# Sequence changes in a minibinder against an archaeal exosome component domain

The target was the exosome complex component N-terminal domain-containing protein from Nitrososphaerota.

Target sequence: MENSNKRKERVIPGDELAVIEEYESGKGTHIIDGQIHASVFGKTKFDNKNKSVEVEGPRSTSELPQANDRVEGVLQNDKMLRIKKINGKISFGSLVGLMAKTKMPNWGTNDYIRATVVSLTNGIIHIVVKNDNNNDGVIRSTCNMCADRVVKVQKGVKCVSCGFFKYKKLAADFQG

Starting binder sequence: NEDKLEGYKLELQAALDFFAYYGPEIFSDPEERERLRERVVRKIINLFRKLKKFMPDKEDRENLIFQVEEVIKAAN

The two are predicted to dock like this:
Amino acid sequence: MENSNKRKERVIPGDELAVIEEYESGKGTHIIDGQIHASVFGKTKFDNKNKSVEVEGPRSTSELPQANDRVEGVLQNDKMLRIKKINGKISFGSLVGLMAKTKMPNWGTNDYIRATVVSLTNGIIHIVVKNDNNNDGVIRSTCNMCADRVVKVQKGVKCVSCGFFKYKKLAADFQG
Amino acid sequence: NEDKLEGYKLELQAALDFFAYYGPEIFSDPEERERLRERVVRKIINLFRKLKKFMPDKEDRENLIFQVEEVIKAAN
């Protein structure tokens, strides 16, 4: 006897649900090589009257950013941002944004920055610090030489202890 | 081949979103979340292996590897 509880368990993207000879692919599913796969997290819904399968999952949570959303996080290097917030909401995912290559960046490793999402291509979140947006830029930073607190100065930051200066594009709400 | 590649990309992208949708607050049982996380990590690894076969560009493969590694590290 087939156990219906197995069909009510949480499925993950890529789980094989059915074959196209038996069911039609519904919402939350897609087809690879004649197999119907889950497209999202959720619970399966089999409709035996219409011979279809769907996956119903969370739709009210949009933790994945869209183009023109703003993200905040910690720079791992000059290419990669570890995203901590999306549109002001804490992101529990370990999403990574890819920064556009810049010859003379006004931000650095370990800075906490705000940036704008440009696109989501090939599973990668592409971001940019927009120069014409006063809200994009460095929100928190520390001294590169001694790790002490820095303060805002013209065109950048200066260490309160050693006086080391660094060019930075500061967000309007820069916190030091 | 293009449809198959797009399907695997969809699955990888959706699996990586686990950490945005299935935070600790959704689960009454932390062991249930951990079991699901383990399934998700295994799926991500398998999808990465499938996608690597379709990605001849070294930079694309390296970017994918980096993103997968960061997700796994941050999950701890």

All structures and effects on binding were predicted computationally, not measured.

## Glu11Tyr and Tyr22Thr

The Glu11Tyr/Tyr22Thr mutant was predicted to strongly destabilize the complex and was discarded. In binder helix 1, Glu11 had hydrogen-bonded to target His30 and His37, while the loop residue Tyr22 had rested against target Phe41 and Pro58. The mutant could not be placed reliably, leaving the responsible change unidentified.

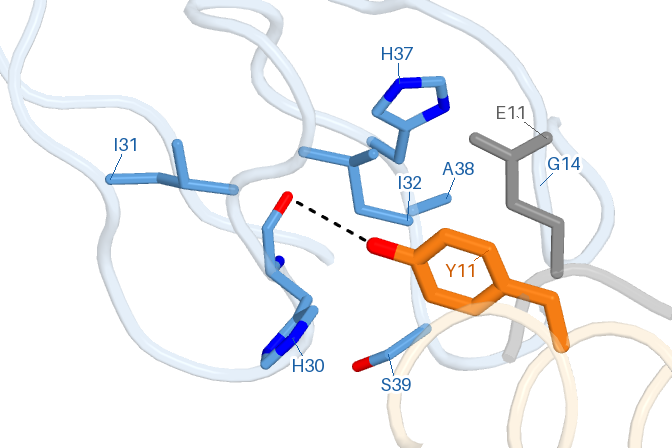
Glu11Tyr near target His30, Ile32 and His37, with the old side chain in gray, the new one in orange and target residues in blue. These views use one predicted model apiece and draw its polar contacts as dashes; the discussion ignores those that don't recur across predictions.

## Leu10Val and Gln67Glu

Combining Leu10Val with Gln67Glu was predicted to destabilize the complex, so the parent sequence was kept. Leu10 in helix 1 had touched target Ser39, whereas Gln67 in helix 3 had no consistent partner. The shorter valine may have reached the target less well, but no dependable binding arrangement emerged to test this.

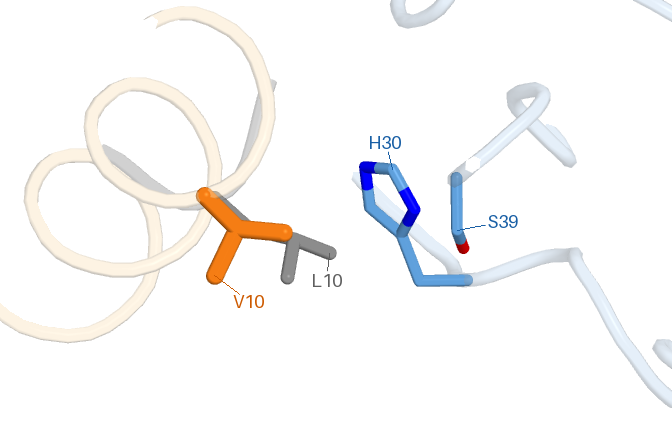
Leu10Val beside target His30 and Ser39.

## Phe18Leu

Phe18Leu was predicted to stabilize the complex and gave the new parent sequence. Phenylalanine at this helix 1 position had contacted target Phe41, and leucine reached both Phe41 and Ile12. As the binder repositioned, its Leu36 met Phe41, its Tyr22 and Val40 left that residue, and Tyr22 also left target Pro58. A compact, branched side chain apparently fitted this hydrophobic patch better than a rigid ring.

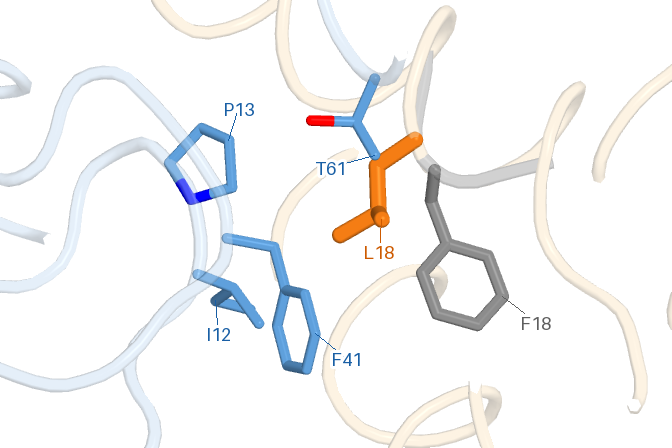
Phe18Leu with target Ile12, Pro13 and Phe41.

## Ala14Asn and Ala15Pro

Ala14Asn with Ala15Pro was predicted to destabilize the complex severely, and neither was retained. Binder Ala14 had sat against target Pro13, which Ala15 only grazed. The mutant's position was uncertain. Asparagine may have crowded this close approach, or proline, which lacks a backbone amide hydrogen, may have distorted helix 1.

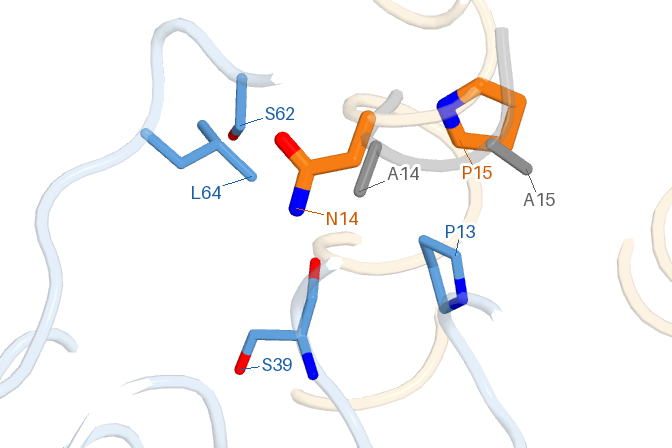
Ala14Asn and Ala15Pro near target Pro13, Ser39 and Leu64.

## Glu6Arg and Lys43Asn

The next mutant, Glu6Arg/Lys43Asn, was predicted to destabilize the complex and was dropped. Glu6 in helix 1 had no stable contact, but Lys43 in helix 2 had formed a salt bridge with target Asp15 and a hydrogen bond to the target Gly14 backbone. No trustworthy placement was obtained. Asparagine was plausibly too short and lacked the necessary charge, although an effect of Arg6 could not be excluded.

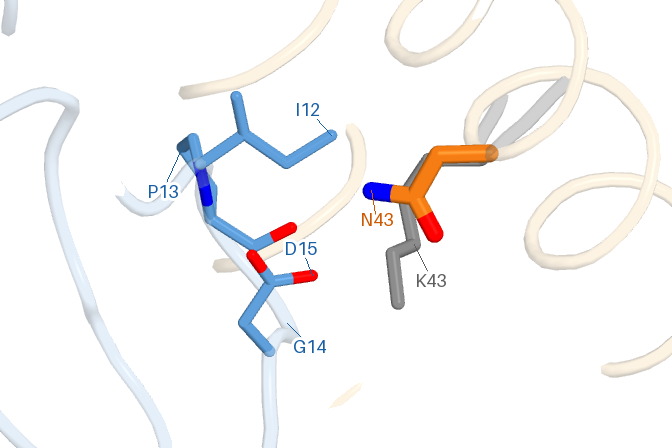
Lys43Asn beside target Ile12, Gly14 and Asp15.

## Asp3Asn and Glu11Pro

Together, Asp3Asn and Glu11Pro were predicted to destabilize the complex greatly and were rejected. Binder Asp3 had no regular partner, whereas Glu11 had hydrogen-bonded to target His30 and His37. The mutant had no well-defined binding mode. Proline was the likelier cause, since it would both remove those bonds and disturb helix 1.

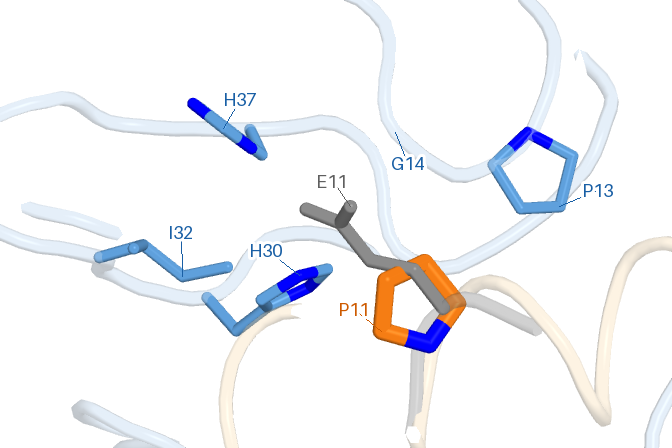
Glu11Pro facing target Gly14, His30 and His37.

## Leu18Met and Val40Leu

Leu18Met paired with Val40Leu was predicted to destabilize the complex, and the parent sequence stood. The binder moved, yet Met18 still touched target Ile12 and Phe41, and Leu40 in helix 2 still touched Ile12. These unchanged partners did not explain the result, although side-chain shape may have mattered alongside hydrophobicity.

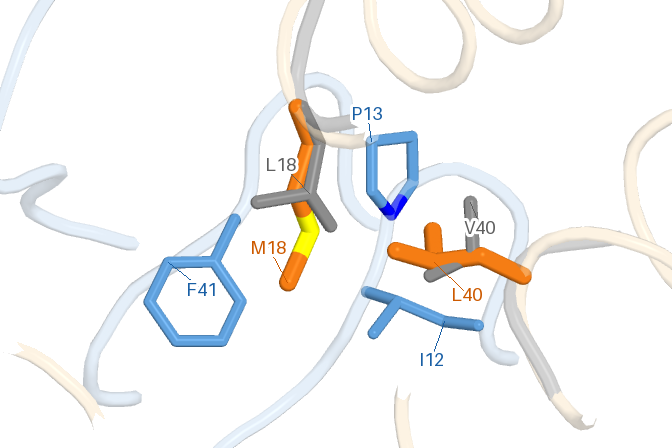
Leu18Met and Val40Leu around target Ile12, Pro13 and Phe41.

## Ala14Arg and Glu32Phe

Introducing Ala14Arg and Glu32Phe was predicted to strongly destabilize the complex, so both were abandoned. Arginine replaced the small binder residue against target Pro13, and phenylalanine removed the helix 2 carboxylate that had paired with target Arg10. Either crowding or the lost charge could have contributed, as the mutant could not be positioned with certainty.

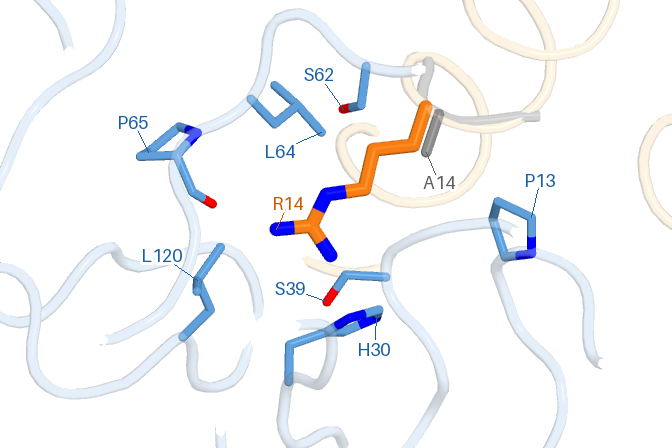
Ala14Arg near target Pro13, Ser39 and Leu64.

## Leu10Tyr and Tyr21Trp

The Leu10Tyr/Tyr21Trp mutant was predicted to leave stability essentially unchanged and was not adopted. Binder Leu10 had contacted target His30. In a shifted complex, Tyr10 also reached target Ser39, Leu64 and Leu120 and hydrogen-bonded to the Pro65 backbone. Binder position 21 lacked a persistent partner before and after. The site evidently had room for a ring, but the added contacts brought no net predicted gain.

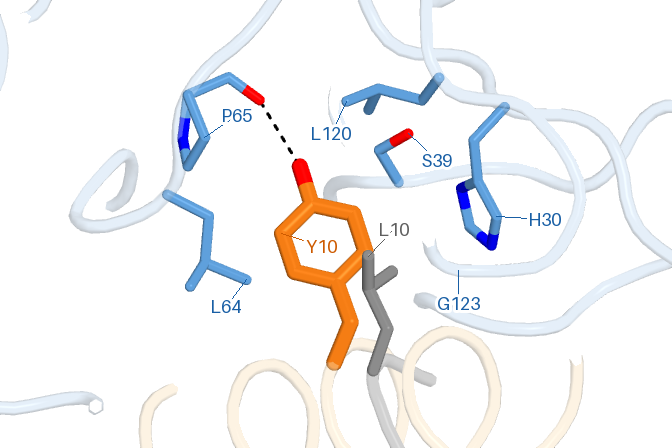
Leu10Tyr among target His30, Ser39, Leu64, Pro65 and Leu120.

## Lys43Arg and Glu62Leu

Lys43Arg with Glu62Leu was predicted to stabilize the complex, and both entered the parent sequence. Binder Arg43 preserved the contacts with target Ile12 and Gly14 and the Asp15 salt bridge, while its backbone hydrogen bond moved from Gly14 to Pro13 as the binder shifted. Position 62 in helix 3 engaged the target in neither form. The broad guanidinium group may have bridged carboxylate and backbone better, but its effect was not isolated.

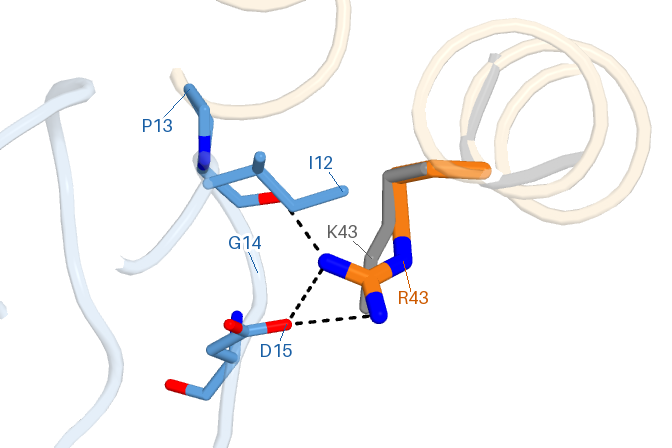
Lys43Arg with target Ile12, Pro13, Gly14 and Asp15.

## Leu18Tyr and Leu36Lys

Jointly, Leu18Tyr and Leu36Lys were predicted to destabilize the complex sharply and were discarded. Both binder leucines had lain against target Phe41, Leu18 from helix 1 and Leu36 from helix 2. No reliable arrangement was found for the mutant. A bulky polar ring and a charged amine were probably poor matches for this nonpolar patch.

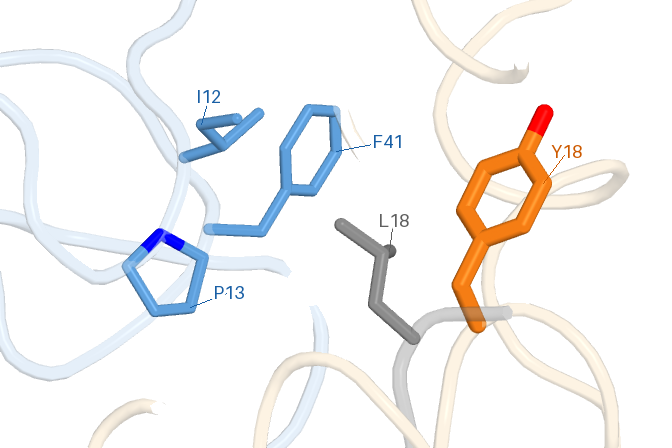
Leu18Tyr near target Ile12, Pro13 and Phe41.

## Gly7Leu and Glu59Asp

Gly7Leu plus Glu59Asp was predicted to have little effect on stability, and the parent sequence was retained. Leu7 in helix 1 settled against target His30 and Ile32, which glycine had only brushed, but the binder moved and its Glu11 lost target Pro13. Position 59 in helix 3 remained unengaged. The gain and loss may have offset each other.

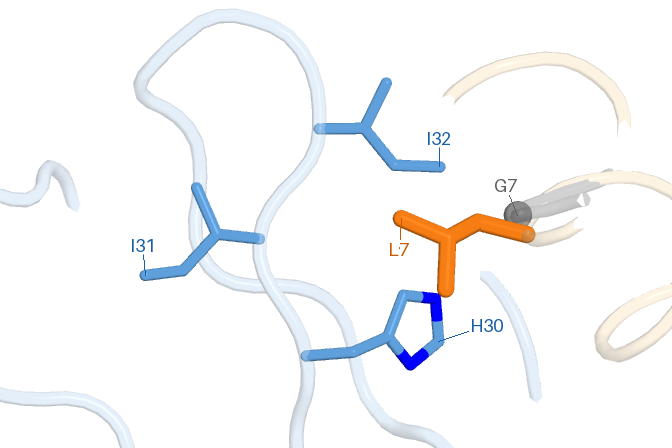
Gly7Leu beside target His30, Ile31 and Ile32.

## Arg39Lys

On its own, Arg39Lys was predicted to be roughly neutral and was not carried forward. With some repositioning, lysine at this helix 2 site kept the contact with target Ile12 and the salt bridge to Asp15 but lost the hydrogen bond to the target Arg10 backbone. Length and positive charge therefore seemed more important than that bond.

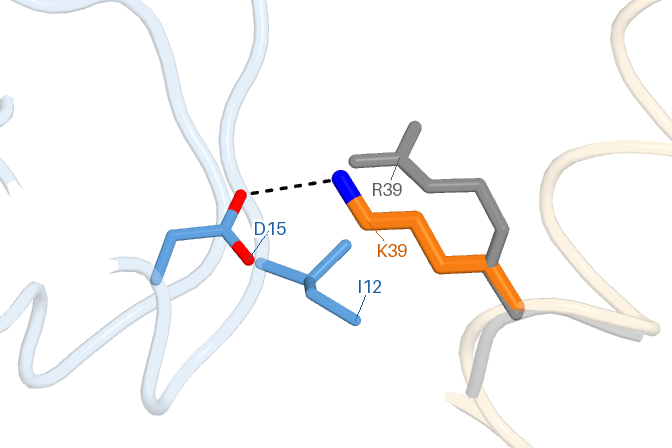
Arg39Lys next to target Ile12 and Asp15.

## Lys9Trp and Glu11Phe

The Lys9Trp/Glu11Phe mutant was predicted to neither stabilize nor destabilize the complex appreciably and was set aside. Binder Phe11 lost the hydrogen bonds to target His30 and His37 but still touched both and added Ile32 and Ser39. Unlike Lys9, Trp9 engaged target Gly123 and Ile124, hydrogen-bonding to the Gly123 backbone.

The binder shifted, bringing its Leu5, Gln13 and Asp17 to target Asn122, Leu95 and Arg59, respectively, and separating its Leu18 from target Ile12. New contacts may have compensated for the lost bonds. Position 11 could thus accommodate a ring in this context, so bulk alone was unlikely to explain the earlier tyrosine mutant.

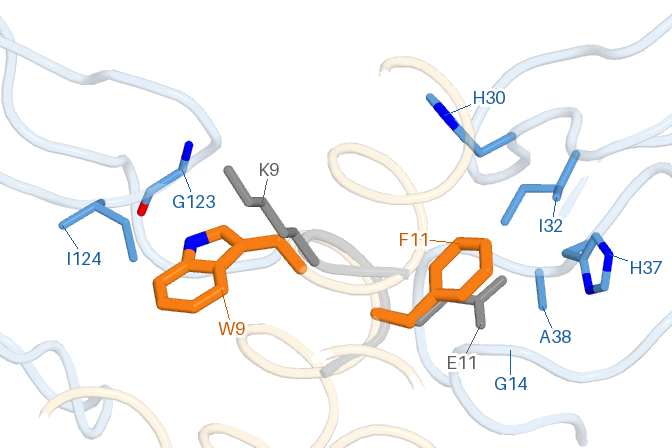
Glu11Phe and Lys9Trp with target His30, Ile32, His37, Gly123 and Ile124.

## Glu32Leu

Glu32Leu alone was predicted to strongly destabilize the complex and was rejected. It removed the salt bridge between binder helix 2 and target Arg10, and the mutant could not be placed dependably. This charge pair probably helped orient the binder, and its loss might also have sufficed to explain the Ala14Arg/Glu32Phe result.

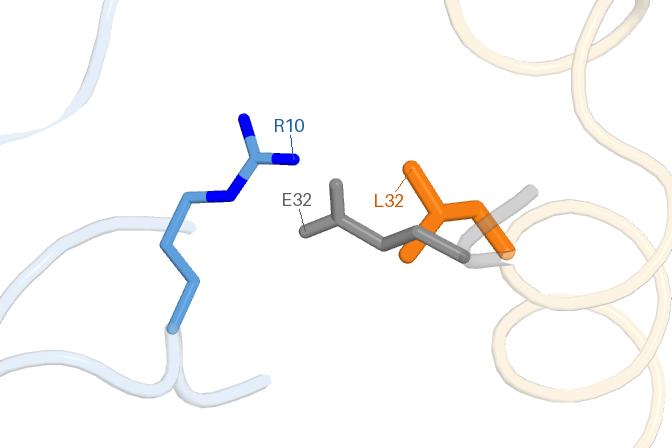
Glu32Leu opposite target Arg10.

## Gln13Tyr and Glu59Asp

Gln13Tyr combined with Glu59Asp was predicted to stabilize the complex, making this mutant the parent sequence. Neither binder position had held a consistent contact. Tyr13 in helix 1 now lay against target Leu64, Leu120 and Gly123 and hydrogen-bonded to the backbones of Leu120, Thr121 and Gly123. Asp59 met target Leu98 and formed a salt bridge with Lys79.

In the altered arrangement, binder Asp17 engaged target Arg59 and Ser62, while binder Glu11 left target Pro13. Asp59 had made no contact alongside Gly7Leu, suggesting that tyrosine, with its nonpolar ring and polar tip, drove the rearrangement, although it was never tested alone.

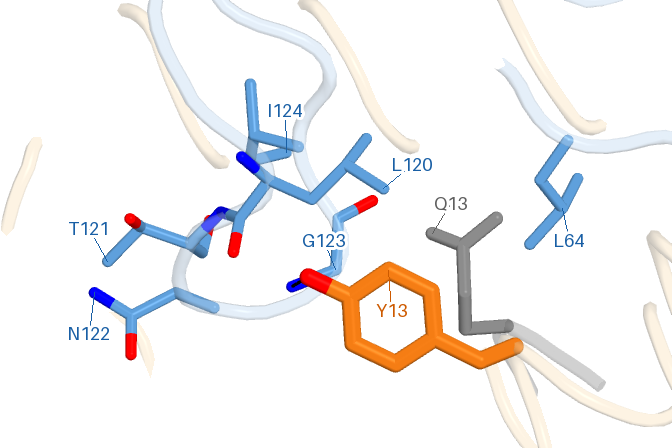
Gln13Tyr near target Leu64, Leu120, Thr121 and Gly123.

## Phe19Tyr and Glu70Phe

Phe19Tyr with Glu70Phe was predicted to destabilize the complex, and neither was kept. Phe19 in helix 1 had touched target Gly93, and Glu70 in helix 3 had touched target Arg82 and Val96. Neither replacement held a contact. As the binder moved, its Tyr13 lost target Leu64 and Leu120 and its Lys9 lost a hydrogen bond to target Asn122. These losses apparently outweighed new contacts of binder Glu11 and Asp17 with target His37 and Ser94, respectively.

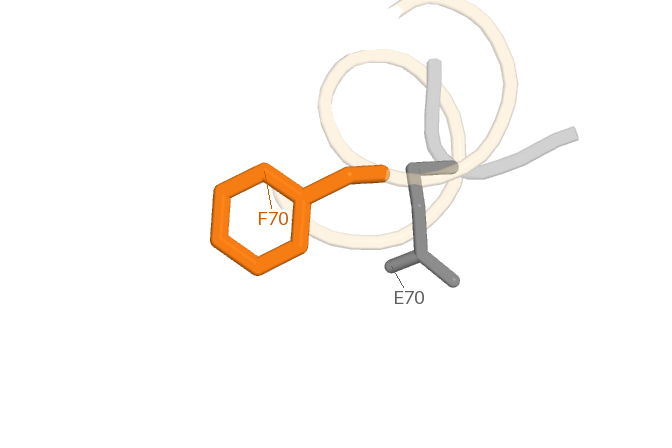
Glu70Phe, with no target residue close enough to be drawn.

## Lys9Met and Asp17Lys

The Lys9Met/Asp17Lys mutant was predicted to stabilize the complex, and both helix 1 changes were retained. Met9 exchanged the lysine's hydrogen bond to target Asn122 for contacts with Gly123 and Ile124. Lys17 gave up the aspartate's interactions, including those with target Arg59 and Ser62, and formed a salt bridge with target Glu63.

Elsewhere, binder Leu5 gained target Asn122, Glu11 regained Pro13, and Leu10 moved from Ser39 to His30, while binder Tyr13 and Phe19 lost target Leu120 and Gly93, respectively. Nonpolar packing, the new charge pair or both may have supplied the gain.

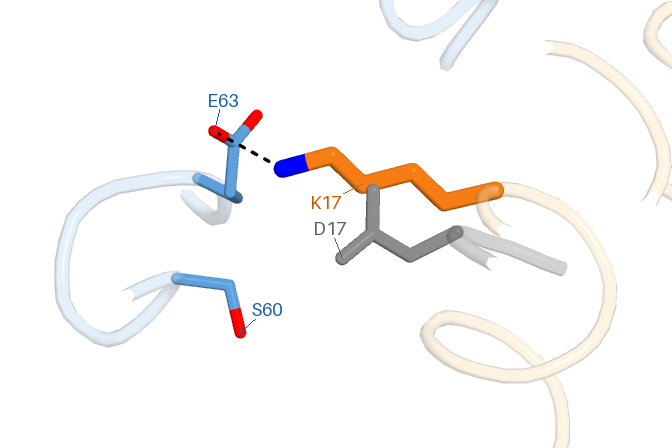
Asp17Lys beside target Ser60 and Glu63.

## Final design and interface preferences

This last mutant was the best overall, carrying Lys9Met, Gln13Tyr, Asp17Lys, Phe18Leu, Lys43Arg, Glu59Asp and Glu62Leu. Its interface was modelled with confidence, and its complex was predicted to be far more stable than the starting one.

Final binder sequence: NEDKLEGYMLELYAALKLFAYYGPEIFSDPEERERLRERVVRRIINLFRKLKKFMPDKDDRLNLIFQVEEVIKAAN

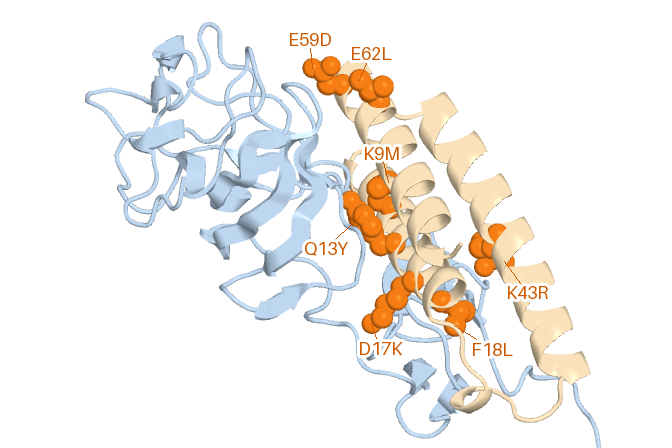
The final complex, with the target in pale blue, the binder in pale orange and side chains that differ from the start as orange spheres.

The predictions favored leucines at binder positions 18 and 36 against target Phe41, and long, positive side chains at 39 and 43 beside target Ile12 and Asp15. They also favored keeping Glu32, although its salt bridge to target Arg10 was not among the final contacts. Binder Glu11 hydrogen-bonded to target His30 and His37, but phenylalanine was tolerated there alongside Trp9.

On the adjoining surface, the favored combination placed binder Met9 against target Ile124, Tyr13 between target Leu64, Leu95 and Ile125 with a hydrogen bond to the Gly123 backbone, and Lys17 opposite target Glu63. Helix 3 supplied the acids Asp59 and Glu70 for target Lys79 and Arg82, nonpolar Leu62 and Phe66 for target Met80, and the amides Asn63 and Gln67 for the target backbone around Val96.

The predictions most directly disfavored replacing binder Glu32 with a nonpolar residue. On the weaker evidence of paired changes, they also argued against proline within helix 1, larger residues at position 14, a short neutral residue at 43, a ring in place of Glu70, and polar or charged groups against target Phe41.